The target was a COMM domain-containing protein.

Target sequence: MKFKFCGDLDCPDWILAEITTLSKLTSVKVKLLCSQVLNDVLGGSIDYEKVQKLTSDAKLDIGGIKASIAAISYIITSAVKYSTEEHTLSNELQQLGLPKEHSTAICKVYADNYAKLQKELNNNSLRLSYLDDLQWRLDYIISSSHLSDVSEPLLHLKMKVRHPELKIHKFSMTADKCSVILHELKEAYKVMENLK

Starting minibinder sequence: GRSSVPDDAVELIRMLQELEDDDSGIKLYVAVYDDDENGVVYVYFIFEKPVGDDVYYPILTLIYDKDNGYVIAVELLRIRRRLRRRRRRR

The two are predicted to dock like this:
Amino acid sequence: MKFKFCGDLDCPDWILAEITTLSKLTSVKVKLLCSQVLNDVLGGSIDYEKVQKLTSDAKLDIGGIKASIAAISYIITSAVKYSTEEHTLSNELQQLGLPKEHSTAICKVYADNYAKLQKELNNNSLRLSYLDDLQWRLDYIISSSHLSDVSEPLLHLKMKVRHPELKIHKFSMTADKCSVILHELKEAYKVMENLK
Amino acid sequence: GRSSVPDDAVELIRMLQELEDDDSGIKLYVAVYDDDENGVVYVYFIFEKPVGDDVYYPILTLIYDKDNGYVIAVELLRIRRRLRRRRRRR
């Protein structure tokens, strides 16, 4: 099923899973939680103690709380990215299984802040998007016969992420960090490859 | 395979670039959060694979320093949720 807030694509299944979690809260708590995530997107910060209290009904650990935050952030930023009208977003969230009162609460917060969200998405805030391109460069110095020191290799990444326009993020990591990231990624990938 | 830093870097890049392979059924979503107050940027890689009635979606988080660009922390969260079945379009 295609959704306008997803750019006429299918909704990601992990979003569907997190909608079930949100349905366990009262609509008032969902509205307050959405407002907390919105403040974060608009350049503020999340009060995690308040988020934990708001999500206590769902009995989430810290990882579950972070996943719910990421899901709400996805819904809001994706809806803004595709200029989704308030009533369309409400209908689509209901089709995904969110109760009408919850959907209305989220969409009211969304609609009331739409212009600010558009402005902030052009600024470097939390953005859920697709990786458009990844470029890299590896630097290191080979020791010479006159020097016994060996410089540690440095991996430089240039990541292009589309949101709603192309943004470039440059960062670097040492060999130790690269190995840690690779190990963690391989473990996650191995589990996912073995799932039916 | 060979275990060296150039090989690890190439393999990491290949894995990140190839995550939308339909044969694997794994989808990648990326989110970037700029935390000006703490001077860091969070990069989230969200992997998604549905399995029957469940979805497995690890979140790999990289945190880098805004001033020098160096990755200072890495975190992997492993999350599995019961997936509510999606309505098929008629």
């Amino acid at each position: 099923m295609k959704f306008k807030f997803c750019g006429d694509l299918d909704c990601p299944d992990w979003i569907l899973a997190e909608i079930t979690t949100l349905s366990k809260l009262t609509s008032v708590k969902v509205k307050l939680l959405c407002s907390q995530v919105l403040n974060d997107v608009l350049g503020g910060s999340i009060d995690y103690e308040k988020v934990q209290k708001l999500t206590s009904d769902a009995k989430l650990d810290i990882g579950g709380i972070k996943a719910s935050i990421a899901a709400i952030s996805y819904i809001i930023t994706s809806a803004v990215k595709y200029s989704t009208e308030e009533h369309t977003l409400s209908n689509e969230l209901q089709q995904l299984g969110l109760p009408k009162e919850h959907s209305t609460a989220i969409c009211k917060v969304y609609a009331d802040n739409y212009a600010k969200l558009q402005k902030e998405l052009n600024n470097n805030s939390l953005r859920l998007s697709y990786l458009d391109d990844l470029q890299w460069r590896l630097d290191y110095i080979i020791s010479s016969s006159h020097l016994s020191d060996v410089s540690e290799p440095l991996l430089h990444l240039k990541m292009k992420v589309r949101h709603p326009e192309l943004k470039i993020h440059k960062f670097s990591m040492t060999a130790d960090k690269c190995s840690v990231i690779l190990h963690e990624l391989k473990e996650a990938y191995k589990v996912m490859e073995n799932l039916k | 395979g060979r275990s060296s830093v150039p090989d690890d870097a190439v393999e990491l890049i290949r894995m990140l670039q190839e995550l939308e392979d339909d044969d694997s059924g794994i989808k990648l979503y990326v989110a970037v959060y700029d935390d000006d107050e703490n001077g860091v940027v969070y990069v989230y890689f969200i992997f998604e694979k549905p399995v029957g009635d469940d979805v497995y979606y690890p979140i790999l988080t990289l945190i880098y320093d805004k001033d020098n660009g160096y990755v200072i922390a890495v975190e992997l969260l492993r999350i599995r949720r019961r997936l509510r079945r999606r309505r098929r379009r008629r």

Every structure and binding effect described here was computed rather than measured.

Val43Ile/Arg89Lys in the binder: likely on par with the starting design, which remained the running best. Ile43 kept valine's contact with target Met159 and also reached target Phe171, with no predicted benefit. Neither arginine nor lysine at binder loop position 89 touched the target consistently.

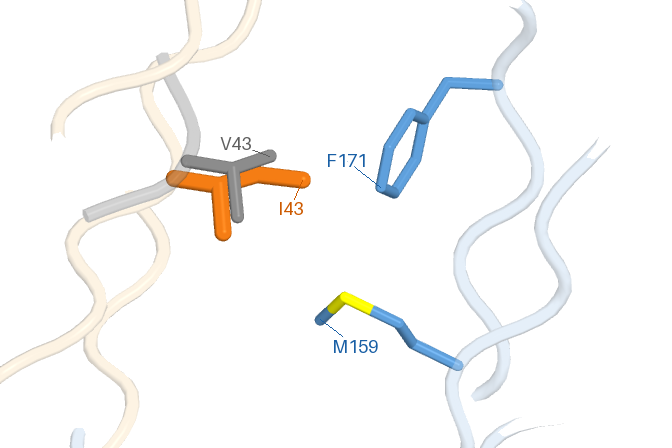
Val43Ile beside target Met159 and Phe171, with the old side chain in gray, the new one in orange and target residues in blue. Throughout, dashed lines are the polar contacts of just the one model drawn; the text goes by what most predictions agree on, which may be fewer bonds.

Now, when it came to Asp8Leu/Gln17Tyr/Pro50His/Arg81His, predicted binding stayed about where it was, and the mutant was set aside. Tyr17 gained hydrogen bonds to target Asp133 and the Leu134 backbone, and His50 gained one to target Asp13. However, Leu8 lost the hydrogen bond to target Ser179, and His81 lost the salt bridge to target Glu18. These polar gains and losses may have cancelled.

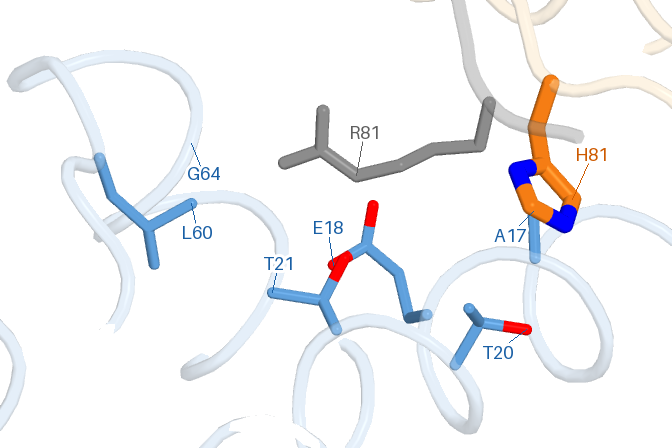
Arg81His with target residues including Ala17, Glu18 and Thr21.

Swapped into the running best, Ile13Leu/Val51Tyr/Tyr56Glu/Val74Thr impaired predicted binding and was dropped. The complex could not be modelled reliably, so only the old contacts offered clues. All four original residues had lain against nonpolar target side chains, Tyr56 against Val191, Met192 and Leu195. A charged glutamate plausibly suited that patch poorly, though its effect was not isolated.

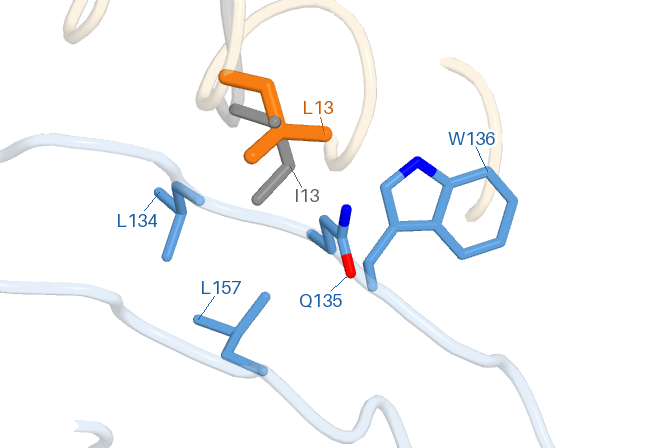
Ile13Leu with target Leu134, Gln135, Trp136 and Leu157.

The short version for Leu16Asn/Val32His: likely worse binding, so the starting design stayed. Again, no dependable placement emerged. Leu16, in the binder's helix, had rested on target Leu134 and Leu185, where a polar amide would probably be costly to bury. Binder Val32 had formed backbone hydrogen bonds with target Leu126 and Arg127, which a bulkier histidine might have disturbed.

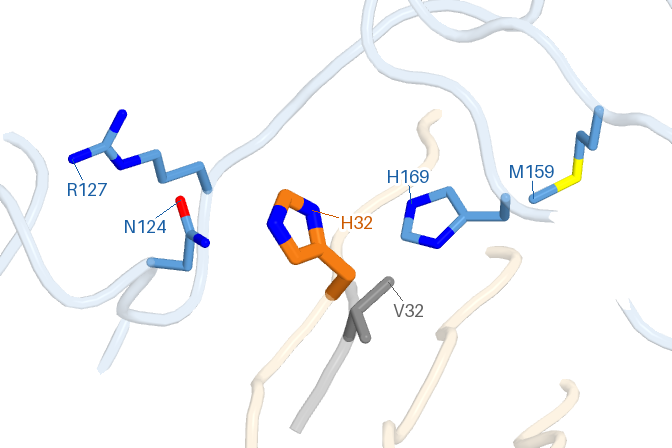
Val32His with target Asn124, Arg127, Met159 and His169.

Tyr33Leu/Pro58Asp in the binder: likely level with the running best, and not carried forward. Leu33 still touched target Leu126 but had no hydroxyl to bond with target Asp40. Asp58, despite its charge, kept proline's contacts with target Ala188 and Met192. Neither original side chain appeared indispensable.

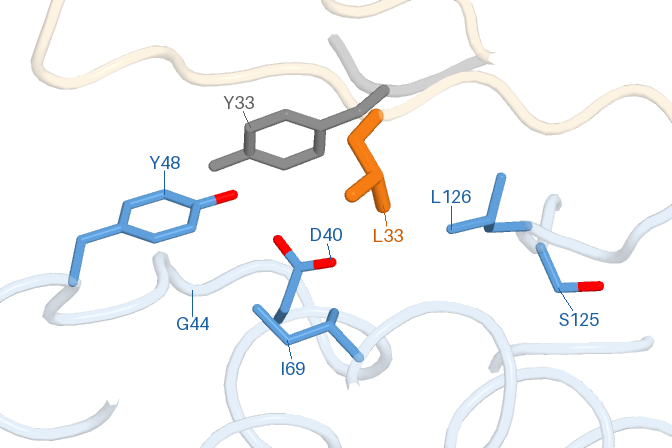
Tyr33Leu with target residues including Asp40 and Leu126.

As for Glu11Asp/Glu48Gln, computed binding held about steady, and the running best was unchanged. The shorter Asp11 lost the salt bridge to target Lys186. Gln48 removed a negative charge near target Asp13, but also gave up hydrogen bonds to the target backbone at Asp13 and Trp14, and the binder shifted. Relief of repulsion may have offset the lost bonds.

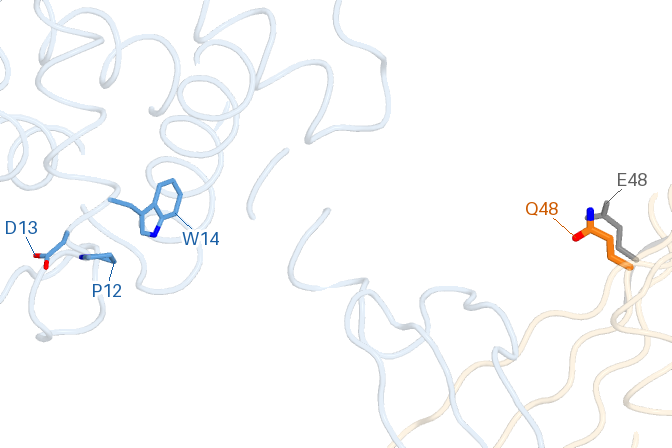
Glu48Gln with target Pro12, Asp13 and Trp14.

Introduced into the running best, Val5Pro/Glu37Ala boosted predicted binding, and both mutations were carried forward. Pro5 kept contact with target Ala175 but not Pro153, while Ala37 lost a glancing loop contact with target Ser45. Elsewhere, binder Pro6 reached target Tyr140 and binder Leu60 reached target Leu185. Proline often suits the start of a helix and may have steadied this one, but the contacts gave no clear explanation.

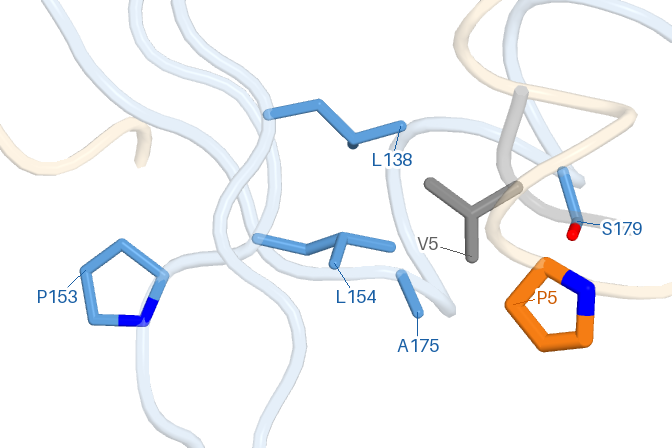
Val5Pro with target residues including Leu138, Pro153 and Ala175.

The short version for Pro6Asn/Met15Tyr: likely no change, and neither was kept. Asn6 lay against target Tyr140 as proline had. Further along the helix, Tyr15 retained target Lys186 and traded Leu185 for Leu182 and Tyr189, so the ring seemed to redistribute packing without improving it.

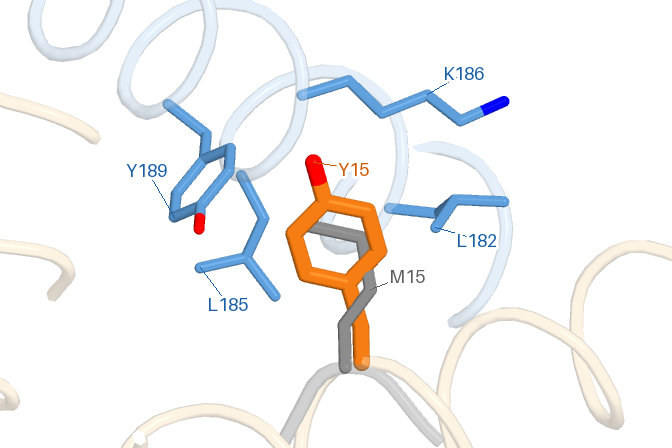
Met15Tyr with target Leu182, Leu185, Lys186 and Tyr189, the old binder overlaid on the new pose.

Pro5Leu/Val10Met/Glu11Tyr/Leu12Ile in the binder: likely on par with the running best, which stayed in place. Leu5 spread across more of the target, including Leu138 and Leu155, Met10 reached target Trp136, and Ile12 exchanged target Cys178 for Leu185. Tyr11 forfeited the salt bridge to target Lys186, and binder Asp8 lost its hydrogen bond to target Ser179. The extra nonpolar contact may only have repaid those losses.

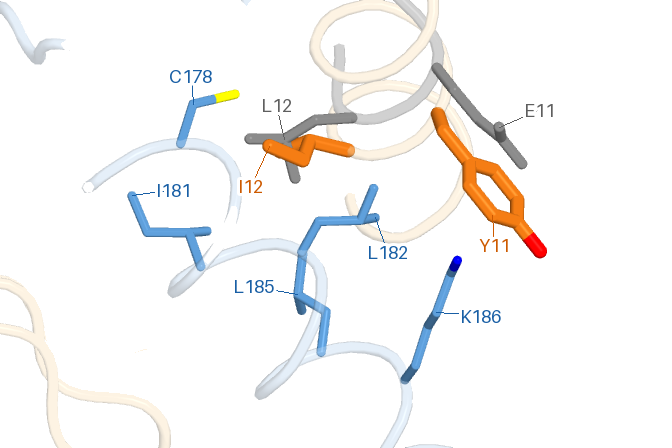
Leu12Ile and Glu11Tyr with target residues including Ile181, Leu182 and Lys186, the old binder overlaid on the new pose.

Now, when it came to Ile13Val/Leu19Ile, predicted binding got better, and this mutant became the running best. The smaller Val13 preserved contacts with target Trp136 and Leu155, while Ile19 settled against target Tyr189, which leucine had only grazed. Binder Val10 also gained contact with target Trp136, and binder Gln17 bonded to the backbone of target Leu134. Together, the mutations may have seated the helix more snugly.

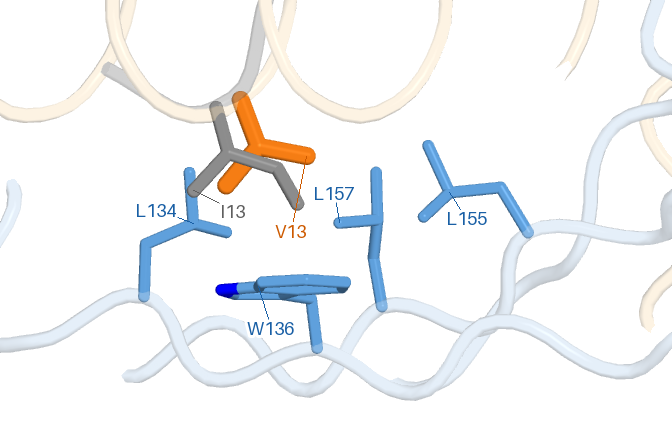
Ile13Val with target Leu134, Trp136, Leu155 and Leu157.

Swapped into the running best, Val13Ala/Met15Leu/Tyr56His/Pro58Ala weakened modelled binding and was discarded. In the helix, Ala13 lost target Leu155 and Leu15 lost target Tyr189. In the third strand, His56 lost target Val191 and Met192, and Ala58 only skimmed target Ala188 and Met192. Thinner hydrophobic packing across both regions was the probable cause.

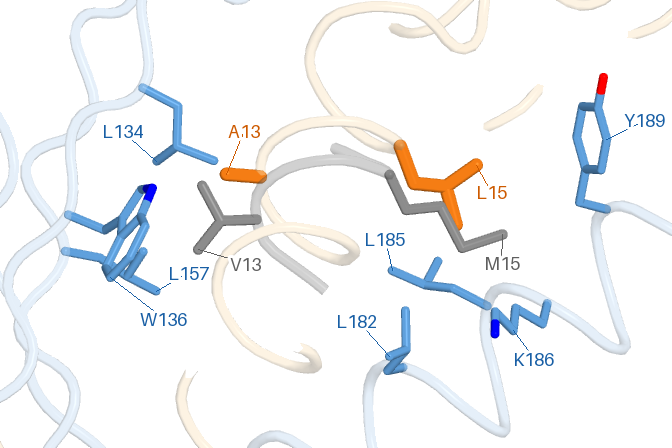
Met15Leu and Val13Ala with target residues including Trp136, Leu185 and Tyr189.

The short version for Asp22Tyr/Tyr56Met/Gly69Tyr/Val71Gln: likely far worse binding, and nothing was kept. Binder Gly69 and Val71 had paired with the backbone of target Ser172, with Val71 also lying against target Phe171 and Met173. Their replacements made no lasting contact, and the binder moved. Met56 merely brushed target Met192, while loop position 22 stayed unengaged. Losing both strand pairing and tyrosine packing could explain the large drop.

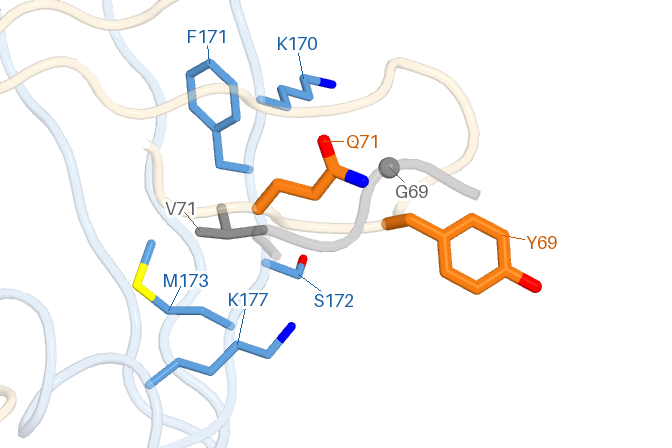
Val71Gln and Gly69Tyr with target residues including Phe171, Ser172 and Met173.

Glu11Gln/Ala31Val/Tyr56Phe/Val71Leu: likely a poorer binder than the running best, and not retained. Phe56 preserved tyrosine's contacts, and position 31 had little contact to lose. Gln11 replaced the salt bridge to target Lys186 with a hydrogen bond. Leu71 kept its backbone pairing but left target Phe171 and reached Lys177. Earlier mutants had lost that salt bridge without a net penalty, so the fit at binder position 71 was a reasonable, unproven suspect.

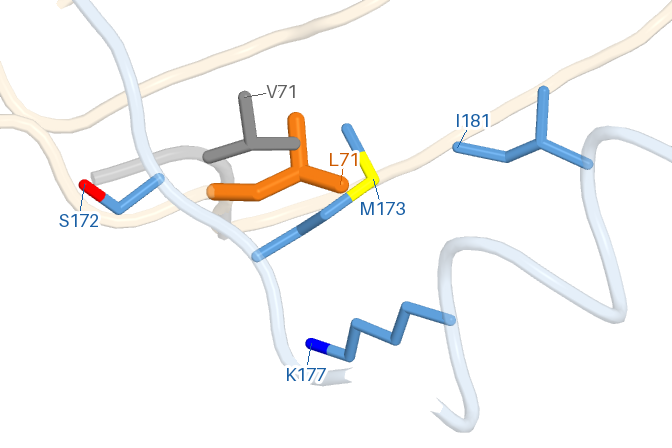
Val71Leu with target Ser172, Met173, Lys177 and Ile181, the old binder overlaid on the new pose.

With Ala9Tyr/Val30Gln/Gly69Ser/Tyr70Val, predicted binding got much worse, and the running best stood. Gln30 and Ser69 kept their backbone pairing, but Gln30 lost packing against target Leu131, Met159 and Val161, and Val70 lost target Leu154. Tyr9 gained contacts, including hydrogen bonds to the target backbone at Pro153 and Ala175. Either the lost strand packing outweighed these, one might infer, or the large ring itself strained the fit.

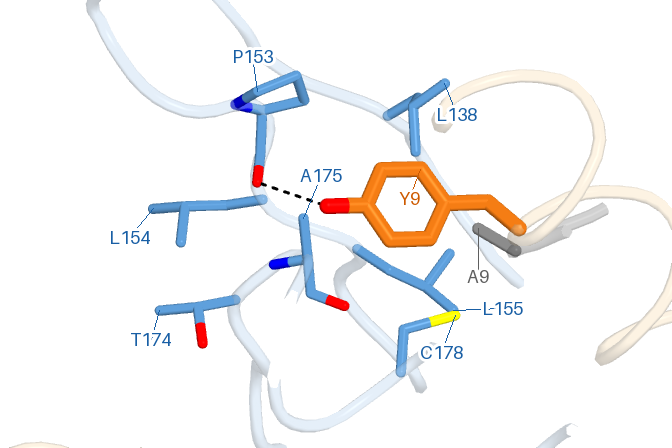
Ala9Tyr with target residues including Pro153, Leu155 and Ala175, the old binder overlaid on the new pose.

Placed in the running best, Val10Ala/Val43Ala/Glu48Arg/Ile72Val improved predicted binding, and all four mutations were kept. Glu48 had by then no stable target contact, whereas Arg48 formed a salt bridge with target Asp13. Ala10 still touched target Trp136, Ala43 switched from target Met159 to Phe171, and Val72 gained a hydrogen bond through its backbone to target Lys177. The charge reversal was an appealing explanation, but it was never tested alone.

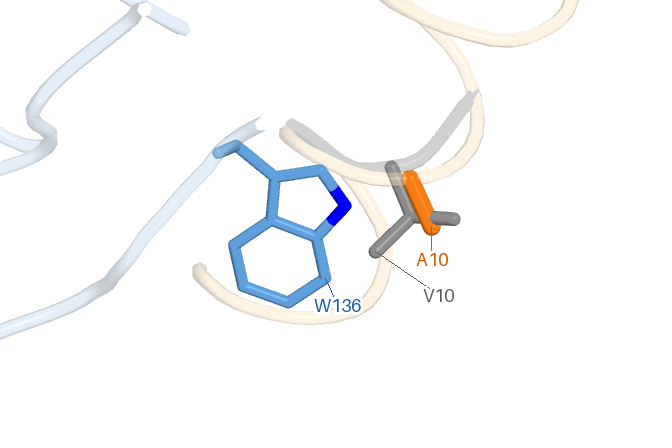
Val10Ala with target Trp136, the old binder overlaid on the new pose.

That mutant was the best design overall, predicted to bind far better than the start. It carried Val5Pro/Val10Ala/Ile13Val/Leu19Ile/Glu37Ala/Val43Ala/Glu48Arg/Ile72Val.

Final sequence: GRSSPPDDAAELVRMLQEIEDDDSGIKLYVAVYDDDANGVVYAYFIFRKPVGDDVYYPILTLIYDKDNGYVVAVELLRIRRRLRRRRRRR

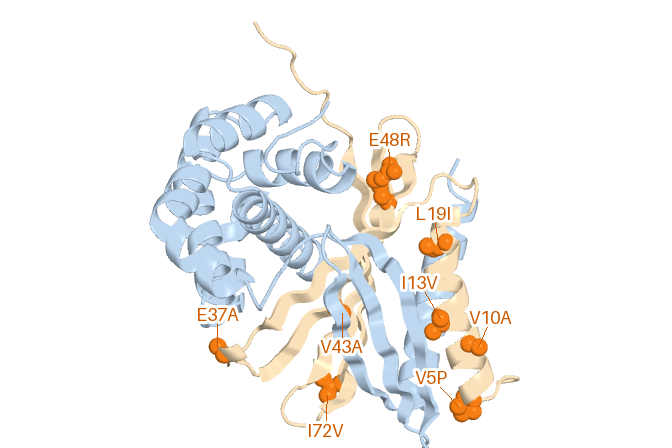
The whole final complex, with the target in pale blue, the binder in pale orange and side chains that differ from the start as orange spheres.

For this target, the predictions favored a binder helix with compact side chains (Ala9, Ala10 and Val13) against target Trp136, preceded by Pro5. Larger nonpolar ones (Leu12, Met15, Leu16 and Ile19) covered the target helix from Ile181 to Tyr189. In the binder's strands, they favored valines at 30 and 71, which combined hydrophobic packing with backbone pairing to target Ser129 and Ser172, and a large aromatic ring at 56 over target Val191, Met192 and Leu195. Complementary charges completed the interface, with binder Arg48 facing target Asp13, although the salt bridges from binder Glu11 and Arg81 seemed replaceable.

The predictions disfavored mutants that put polar side chains at binder positions 16, 30, 56 or 71, broke the strand pairing, or trimmed several hydrophobic contacts at once. Added bulk and extra contacts did not reliably help. Because every mutant combined mutations, each of these single-position preferences remained an inference.